# A nanobody against a PIN-family toxin

The target was a putative PIN-family toxin from an Acidobacteriota toxin-antitoxin system, possibly one domain of the full protein. The site combined a helix, neighbouring strands and several loops, offering both charged and nonpolar surfaces.

Target sequence: MSAQEKYRAVFDCNVLVVAAARDKSHARACLRLAEFGYIELFVSRASLEELEDVLNRPGLRKFFPTLTDEVVQAFLIRLRETARFVRKVPKRFSYARDVDDEQYVDLAAAVDAHFIISRDKDLLSLNKGHTTECKEFRQRFRPLRVIEPLDFLREVAAVRNLSVAELRTELEQH

Starting nanobody, 113 residues: DVQLVESGGGLVQPGGSLRLSCAASESTLYLYAMAWYRQGPGEQRELVAVITTYDTTNYADSVKGRFTISRDNAKNMVYLLMSNLRPEDTAVYYCNRIDYGPWGQGTQVTVSS

The predicted pose of the binder on its target:
């Protein structure tokens, strides 16, 4: 990857929920990378609809009381202003273990993403699992990787010749 | 989680060359940005070189133009080629994921006439 190109990333729903709910989380810091223009973040209609649905669930609001109506609406507005919207996402991948997460692989393929950012064990298992679907993922979508938020921060810090702590300090200055 | 074993150190004269190797116990090394660090006597461990999962590299100013980090994902290896070595490069060299806690034994590089 040239020094002039940015990482292209897709975040799963849980990463976006944590970014909305927890100010000091690694997920929030990953979203701040997109807000600063250090990476390109992509979303689809399906991923935005799932996110909005999840953020409005009473059970989630009870678990994260910081997610008031005002916070959720402001977050969704900022996300739409920050992320690049992808209108057409062809079906490319089947994953019976986790049908709801197929959309993130399809989106990542459509935009030639470098990373899907996730803490979900089923998505993470695509990198090294032994099932037919995991092997297909690695063969068809190389070099796409699924990594956790902290590892994504490490990756971006390395590109920028910073420690993760220095990167986080930089992201807090705006 | 990942066991990392550094090797390839030794005694070399100023101006000499060495290649350090880092072997990982698991085939998942390709998922991570990797780095070489070094620690001289009485000094803090310092970052020397990094390589991202997409092969972008960065170096400490003190080693630019002399050291080259590389990786071979098929062999699950990371390397540091050191050229034009100086006495101040004397240190124990460590391979690790960037900003990750557990450290291996390292490999000693000594540059002496």
């Amino acid at each position: 990857m040239s020094a002039q190109e940015k990482y292209r990333a897709v975040f799963d729903c849980n990463v976006l929920v944590v970014a909305a709910a927890r100010d000091k989380s690694h997920a929030r810091a990953c979203l701040r990378l997109a807000e600063f223009g250090y990476i390109e973040l992509f979303v689809s209609r399906a991923s935005l609809e799932e996110l909005e649905d999840v953020l409005n669930r009473p059970g989630l609001r009870k678990f994260f009381p910081t997610l008031t109506d005002e916070v959720v609406q402001a977050f969704l507005i900022r996300l739409r202003e920050t992320a690049r919207f992808v209108r057409k996402v062809p079906k490319r991948f089947s994953y019976a273990r986790d049908v709801d997460d197929e959309q993130y692989v399809d989106l990542a393929a459509a935009v030639d993403a470098h990373f899907i950012i996730s803490r979900d064990k089923d998505l993470l298992s695509l990198n090294k699992g032994h099932t037919t679907e995991c092997k297909e993922f690695r063969q068809r979508f190389r070099p796409l990787r699924v990594i956790e938020p902290l590892d994504f921060l490490r990756e971006v810090a390395a590109v920028r010749n910073l420690s993760v702590a220095e990167l986080r300090t930089e992201l807090e200055q705006h | 989680d990942v066991q990392l074993v550094e090797s390839g150190g030794g005694l070399v004269q100023p101006g000499g060359s060495l290649r350090l190797s880092c072997a990982a116990s698991e085939s998942t090394l390709y998922l991570y940005a990797m780095a070489w660090y070094r620690q001289g006597p009485g000094e803090q461990r310092e970052l020397v070189a990094v390589i991202t999962t997409y092969d972008t590299t960065n170096y400490a100013d003190s080693v630019k133009g002399r050291f080259t980090i590389s990786r071979d994902n098929a062999k699950n290896m990371v390397y540091l080629l050191m050229s034009n070595l100086r006495p101040e490069d004397t240190a124990v060299y460590y391979c690790n994921r960037i900003d990750y806690g557990p450290w291996g034994q390292g490999t000693q590089v000594t540059v002496s006439s």

All structures and binding outcomes here were computed, not measured. Numbering runs sequentially along each chain, without an antibody scheme. Mutations were always in the nanobody, and each candidate was compared with its parent sequence, the best design up to that point.

## CDR2 and CDR3 along the helix and strands

We began with T53V in CDR2. The threonine packed against target R145 and E155 and hydrogen-bonded to E155 through both side chain and backbone. The variant showed essentially unchanged predicted binding, so the parent stayed. Valine lost the side-chain bond but kept the backbone one and added contact with target F115, suggesting that a small, branched shape could do without the hydroxyl.

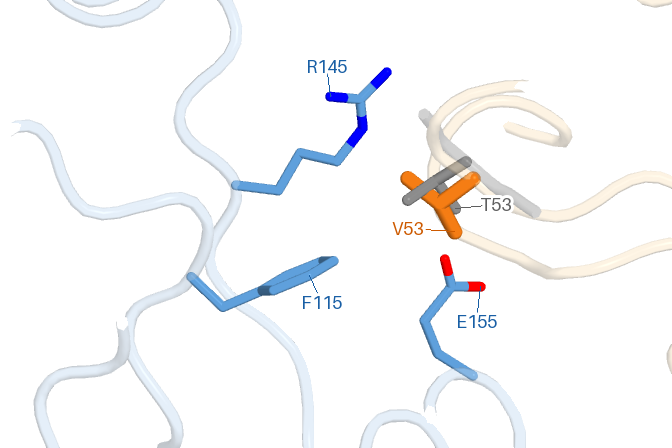
T53V beside target F115, R145 and E155, with the old side chain gray, the new one orange and target residues blue. These views use one predicted model apiece and draw its polar contacts as dashes; the text counts only contacts that most of the models share.

Next door came Y54F. The tyrosine lay against target Y7, H114, F115 and P143, hydrogen-bonding to the backbones of H114 and P143. Predicted affinity was retained, and the parent stood. Phenylalanine gave up both bonds but kept the packing and reached target R145, so the ring probably mattered more than its hydroxyl.

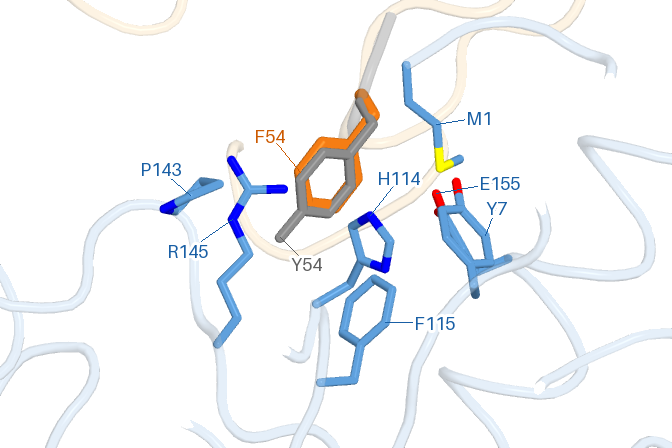
Y54F among target Y7, H114, F115, P143 and R145.

Now consider I98E in CDR3, where isoleucine touched target A158 and its backbone bonded to target R154. Predicted affinity fell sharply, and no reliable bound arrangement emerged. Despite the nearby arginine, a carboxylate was probably ill-suited to resting on a nonpolar patch of helix.

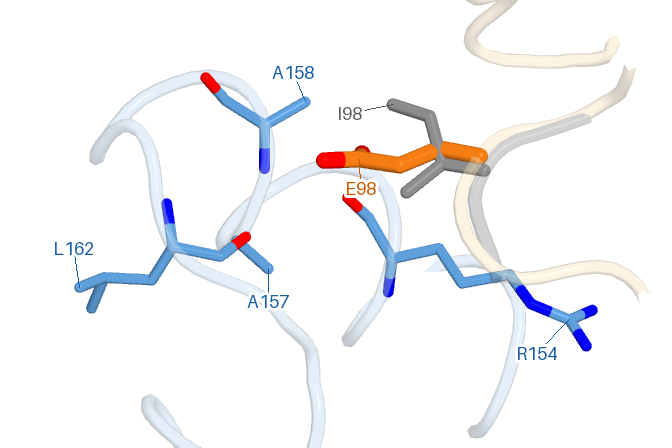
I98E laid onto the parent's pose, near target R154, A157, A158 and L162.

Y54L replaced the ring that sat against target Y7, H114, F115 and P143. The predicted outcome was a loss. Leucine touched the same four residues without the hydrogen bonds, and CDR1 lost contacts with target K128 and R145. Since phenylalanine had managed without those bonds, the missing flat ring was the likelier cause.

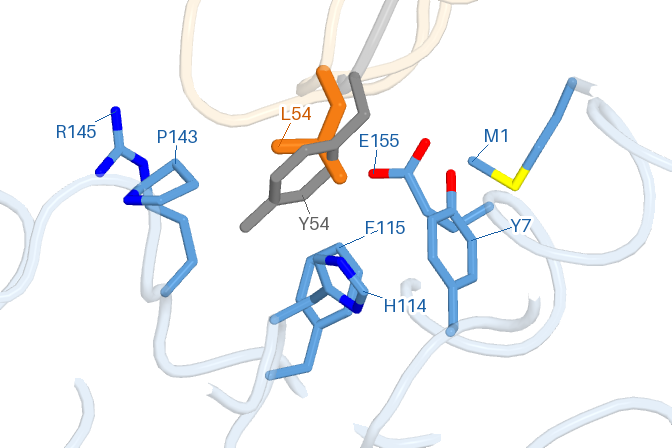
Y54L among target Y7, H114, F115 and P143.

Another candidate paired Y54L, at that same cluster, with Y59F, whose tyrosine only grazed target N161. Modelled binding worsened. The F59 backbone bonded to N161, but L54 lacked contact with target F115, and binder T52 and T53 each lost a packing partner. The leucine could have accounted for the decline, having caused one alone.

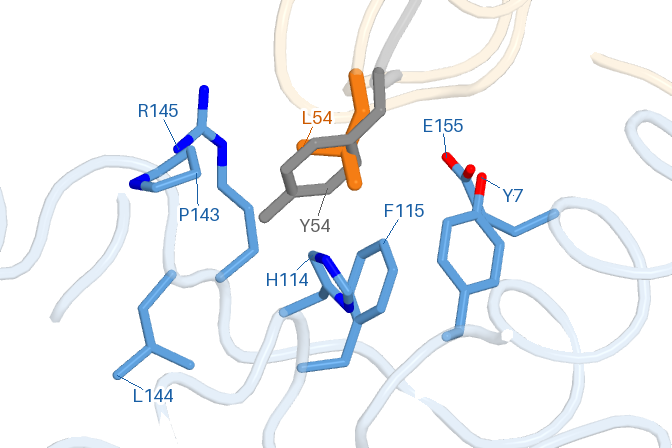
Y54L, from the double mutant, near target Y7, H114, F115 and P143.

## CDR1 and CDR2 around target E155

In CDR1, A33V enlarged an alanine that scarcely reached target E155 and A158. This variant showed improved predicted binding and became the parent. Valine packed on target R154 and E155, probably filling space beside their aliphatic stems. The gain came despite lost contacts elsewhere, including the salt bridge from binder R97 to target D151.

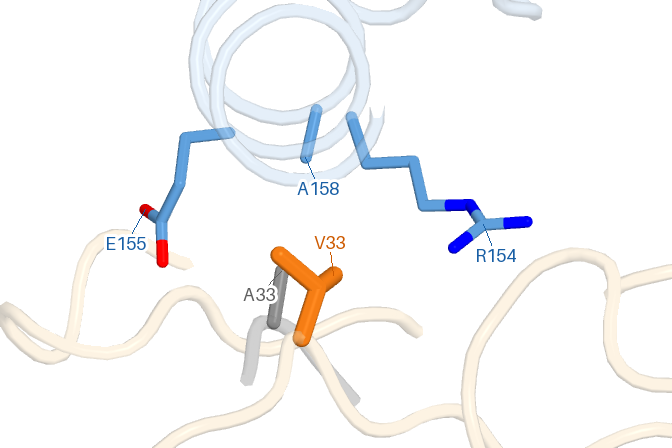
A33V facing target R154, E155 and A158.

T53E changed the threonine that packed on and bonded to target R145 and E155. Predicted affinity was greatly diminished, with no dependable pose. Where threonine and valine had both fitted, glutamate probably brought too much length and a negative charge too close to E155.

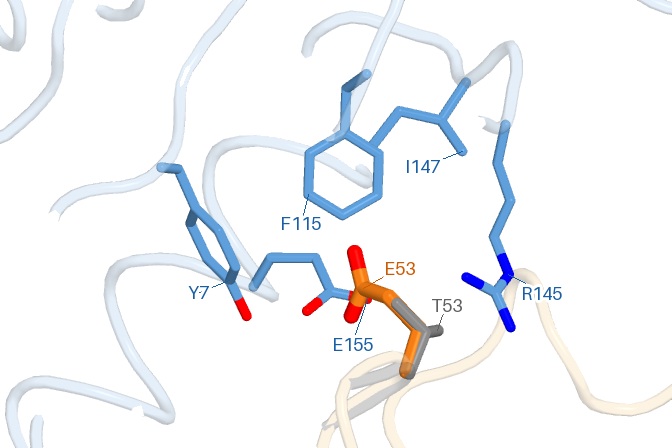
T53E laid onto the parent's pose, near target F115, R145 and E155.

Then consider Y54N, again replacing the tyrosine against target Y7, H114, F115 and P143. Expected affinity was far lower, and the complex could not be placed with confidence. Asparagine can hydrogen-bond, but it presumably lacked the broad surface that either aromatic ring offered.

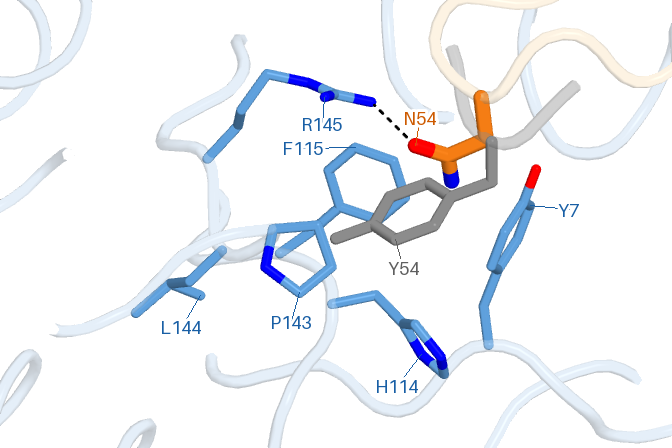
Y54N near target Y7, H114, F115 and P143.

## The CDR loops around the helix and its end

T56I in CDR2 came together with D99E in CDR3. The threonine touched target V159, while the aspartate only brushed target R154 and V164. The predicted outcome was a gain, and both mutations were carried forward. I56 added contact with target M1, while E99 packed on target S163 and V164 and formed hydrogen bonds involving its own backbone with R154 and the backbone of V164. Binder T52 also bonded to target Y7, and the R97 salt bridge returned. Greater reach may have helped at either position, but neither mutation was tested alone.

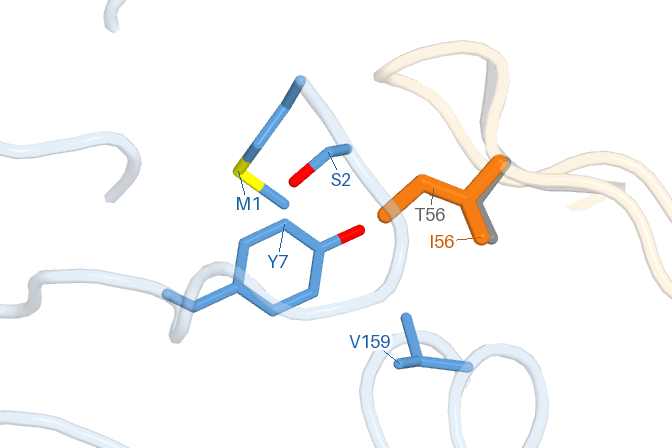
T56I near target M1, Y7 and V159.

V33W and T53N altered two residues touching target E155, with the threonine also packing on target R145. Modelled binding worsened greatly, leaving no credible pose. Tryptophan may have been too bulky, or asparagine a poor substitute for a branched residue; the pair could not tell us which.

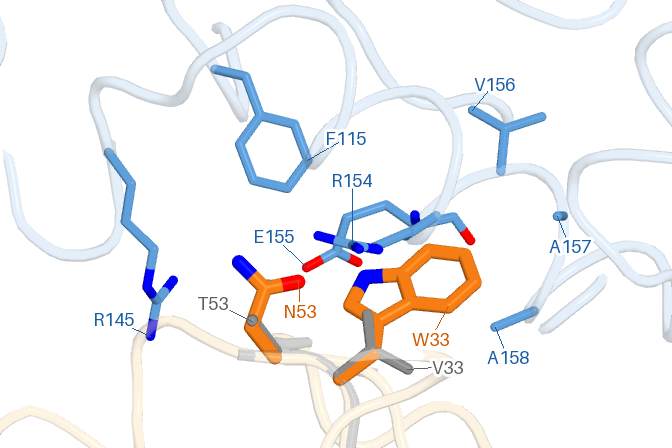
V33W and T53N laid onto the parent's pose, around target R145, R154, E155 and A158.

I98Y replaced an isoleucine that, in this parent, packed on target R154. The variant showed stronger predicted binding and became the new parent. Tyrosine lay on target A158 and hydrogen-bonded to the backbone of target L162, while its own backbone bonded to R154. A broad, uncharged ring apparently suited the surface where glutamate had fared badly.

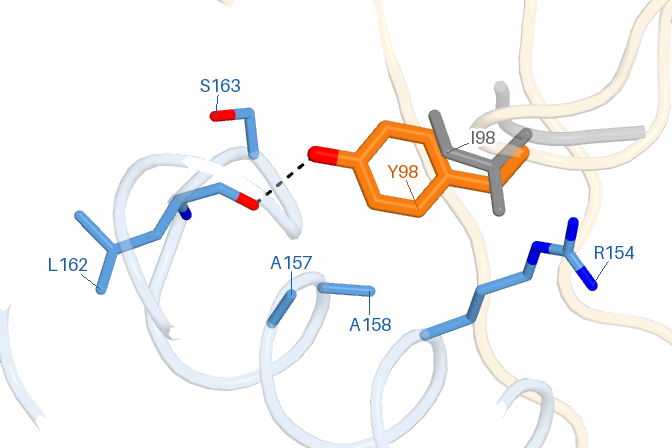
I98Y beside target R154, A158 and L162.

Beside it, E99Y changed the glutamate that touched target S163 and V164 and bonded through its backbone to target R154. Predicted affinity was diminished. Tyrosine kept the backbone bond and V164 but lost S163. A flexible acidic chain may have suited this loop, near the arginine, better than a rigid ring.

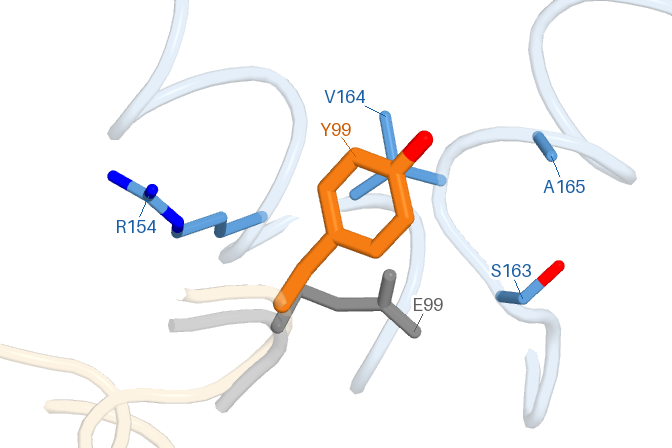
E99Y near target R154, S163 and V164.

Consider next V50I, adding one carbon to a CDR2 valine that rested on target A158. Computed affinity was lowered. Isoleucine touched the same residue, so the contacts did not explain the decline, though crowding was possible.

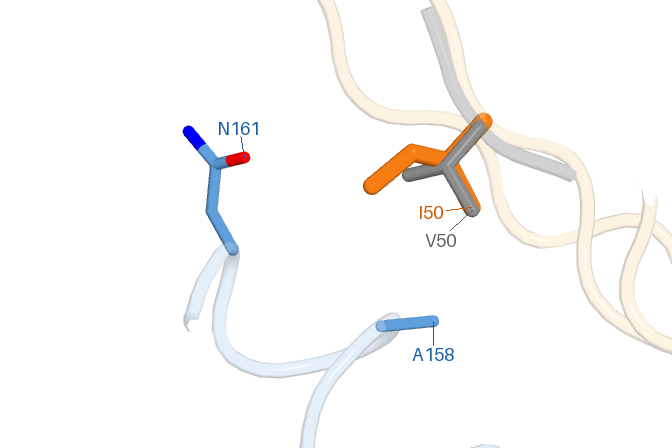
V50I near target A158 and N161.

## CDR1 and CDR2 across the site

L31E was combined with V33I. The leucine packed on target N127 and R145, and the valine on target R154 and E155. The predicted outcome was a large loss. I33 kept the valine's partners, while E31 traded the leucine's packing for a salt bridge to target K128 and a backbone bond to R145. Binder T28 lost K128, and binder Y30 lost its bonds to N127 and R145. CDR1 may have been unsettled despite the new charge pair, but either mutation could have been responsible.

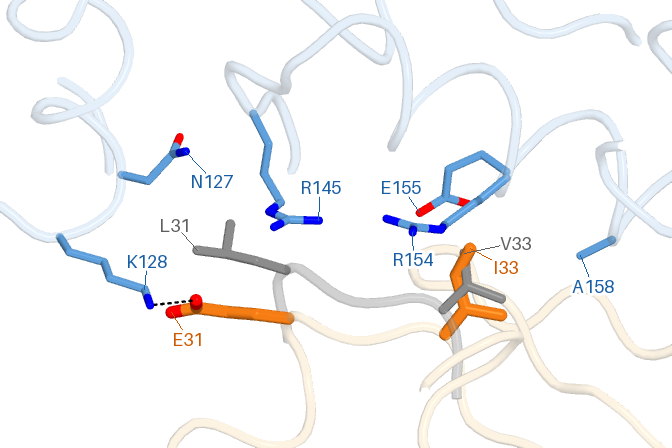
L31E and V33I near target N127, K128, R145, R154 and E155.

Y54L was then tried on the current parent, whose tyrosine packed on and bonded to target R145 as well as holding its earlier partners. Again, modelled binding worsened. Leucine kept the four original packing partners and reached target M1, but lost R145 and the hydrogen bonds. Nonpolar character alone seemed insufficient.

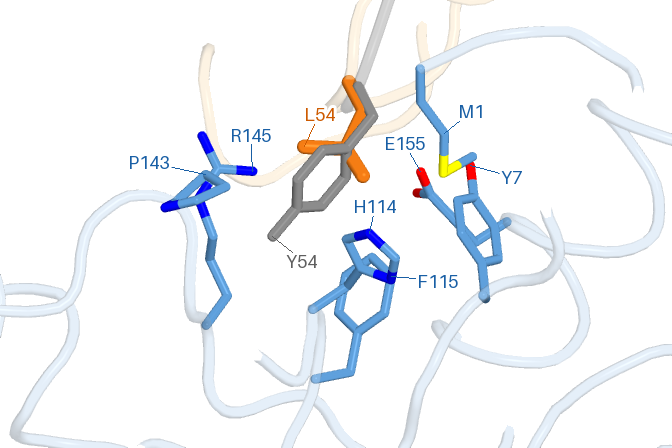
Y54L among target M1, Y7, H114, F115, P143 and R145.

T52R replaced a threonine that bonded to target Y7 and packed on target A158. The variant showed greatly reduced predicted binding, with no trustworthy pose. A long, charged side chain probably could not be accommodated so close to the helix.

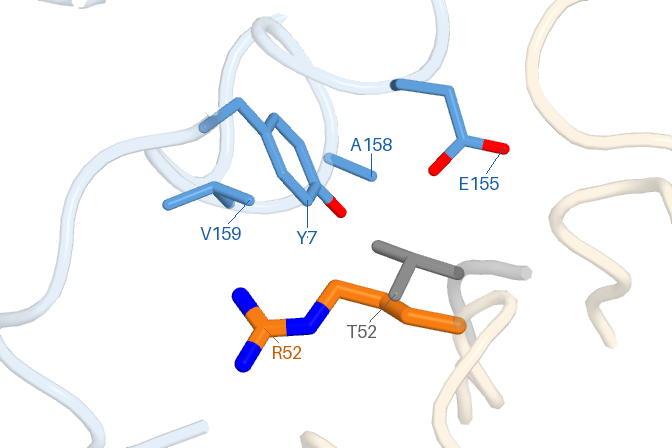
T52R laid onto the parent's pose, near target Y7, E155, A158 and V159.

## CDR3 and CDR2 beside the loop after the helix

Y98F removed the hydroxyl from a tyrosine that rested on target A158 and bonded to the backbone of target L162. Predicted affinity was retained, and the parent stayed. Phenylalanine lost that bond but packed on target R154, A157 and A158, suggesting that ring packing supplied most of the benefit here.

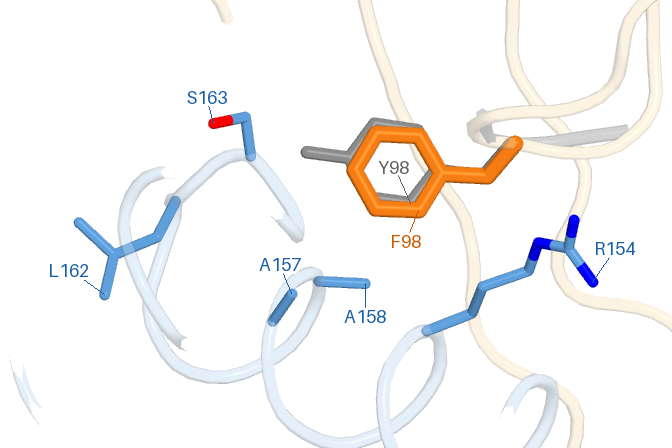
Y98F beside target R154, A157, A158 and L162.

Consider Y59F alone, at the tyrosine that grazed target N161. Expected affinity was neither raised nor lowered appreciably, so the mutation was not kept. Phenylalanine made equally little contact, consistent with a peripheral position.

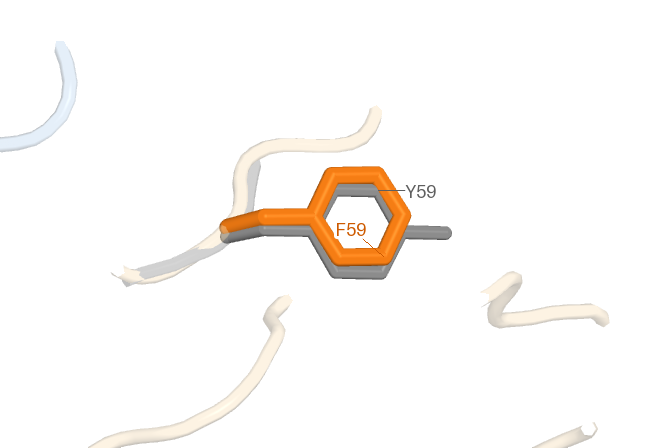
Y59F, with no target residue close enough to be drawn.

## What this target wants from a binder

The best design carried A33V, T56I, I98Y and D99E. It was predicted to bind far better than the starting nanobody, with a confidently modelled interface.

Final sequence: DVQLVESGGGLVQPGGSLRLSCAASESTLYLYVMAWYRQGPGEQRELVAVITTYDITNYADSVKGRFTISRDNAKNMVYLLMSNLRPEDTAVYYCNRYEYGPWGQGTQVTVSS

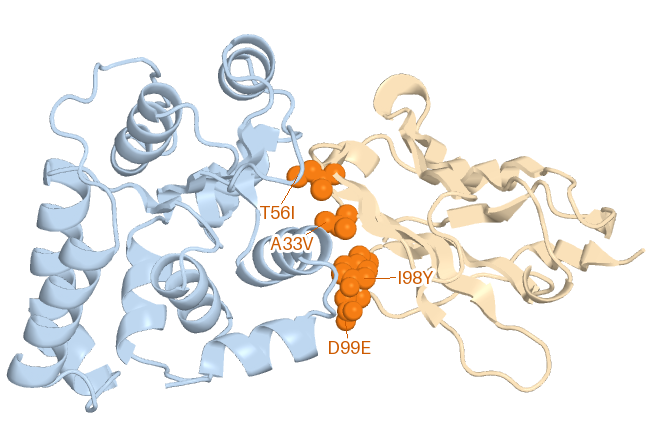
The final complex, with the target pale blue, the binder pale orange and side chains that differ from the start as orange spheres.

The predictions favored aromatic rings at two binder positions: 54, against target Y7, H114, F115 and P143, and 98, over target A158. Tyrosine and phenylalanine served about equally at both. Between them, the preference was for compact side chains: valine at 33 and 50, threonine at 52, and threonine or valine at 53.

At the edges, I56 and E99 were favored as a pair, while position 59 tolerated losing its hydroxyl. Binder Y30 and L31 held target N127 and R145, N58 bonded to the helix backbone, and R97 paired with target D151, although none was tested alone.

The predictions argued against leucine or asparagine at 54, glutamate at 53 or 98, arginine at 52, isoleucine at 50 and tyrosine at 99, and against the pairs V33W with T53N and L31E with V33I. Overall, they favored well-fitted packing over adding charges to match the target's nearby charged residues.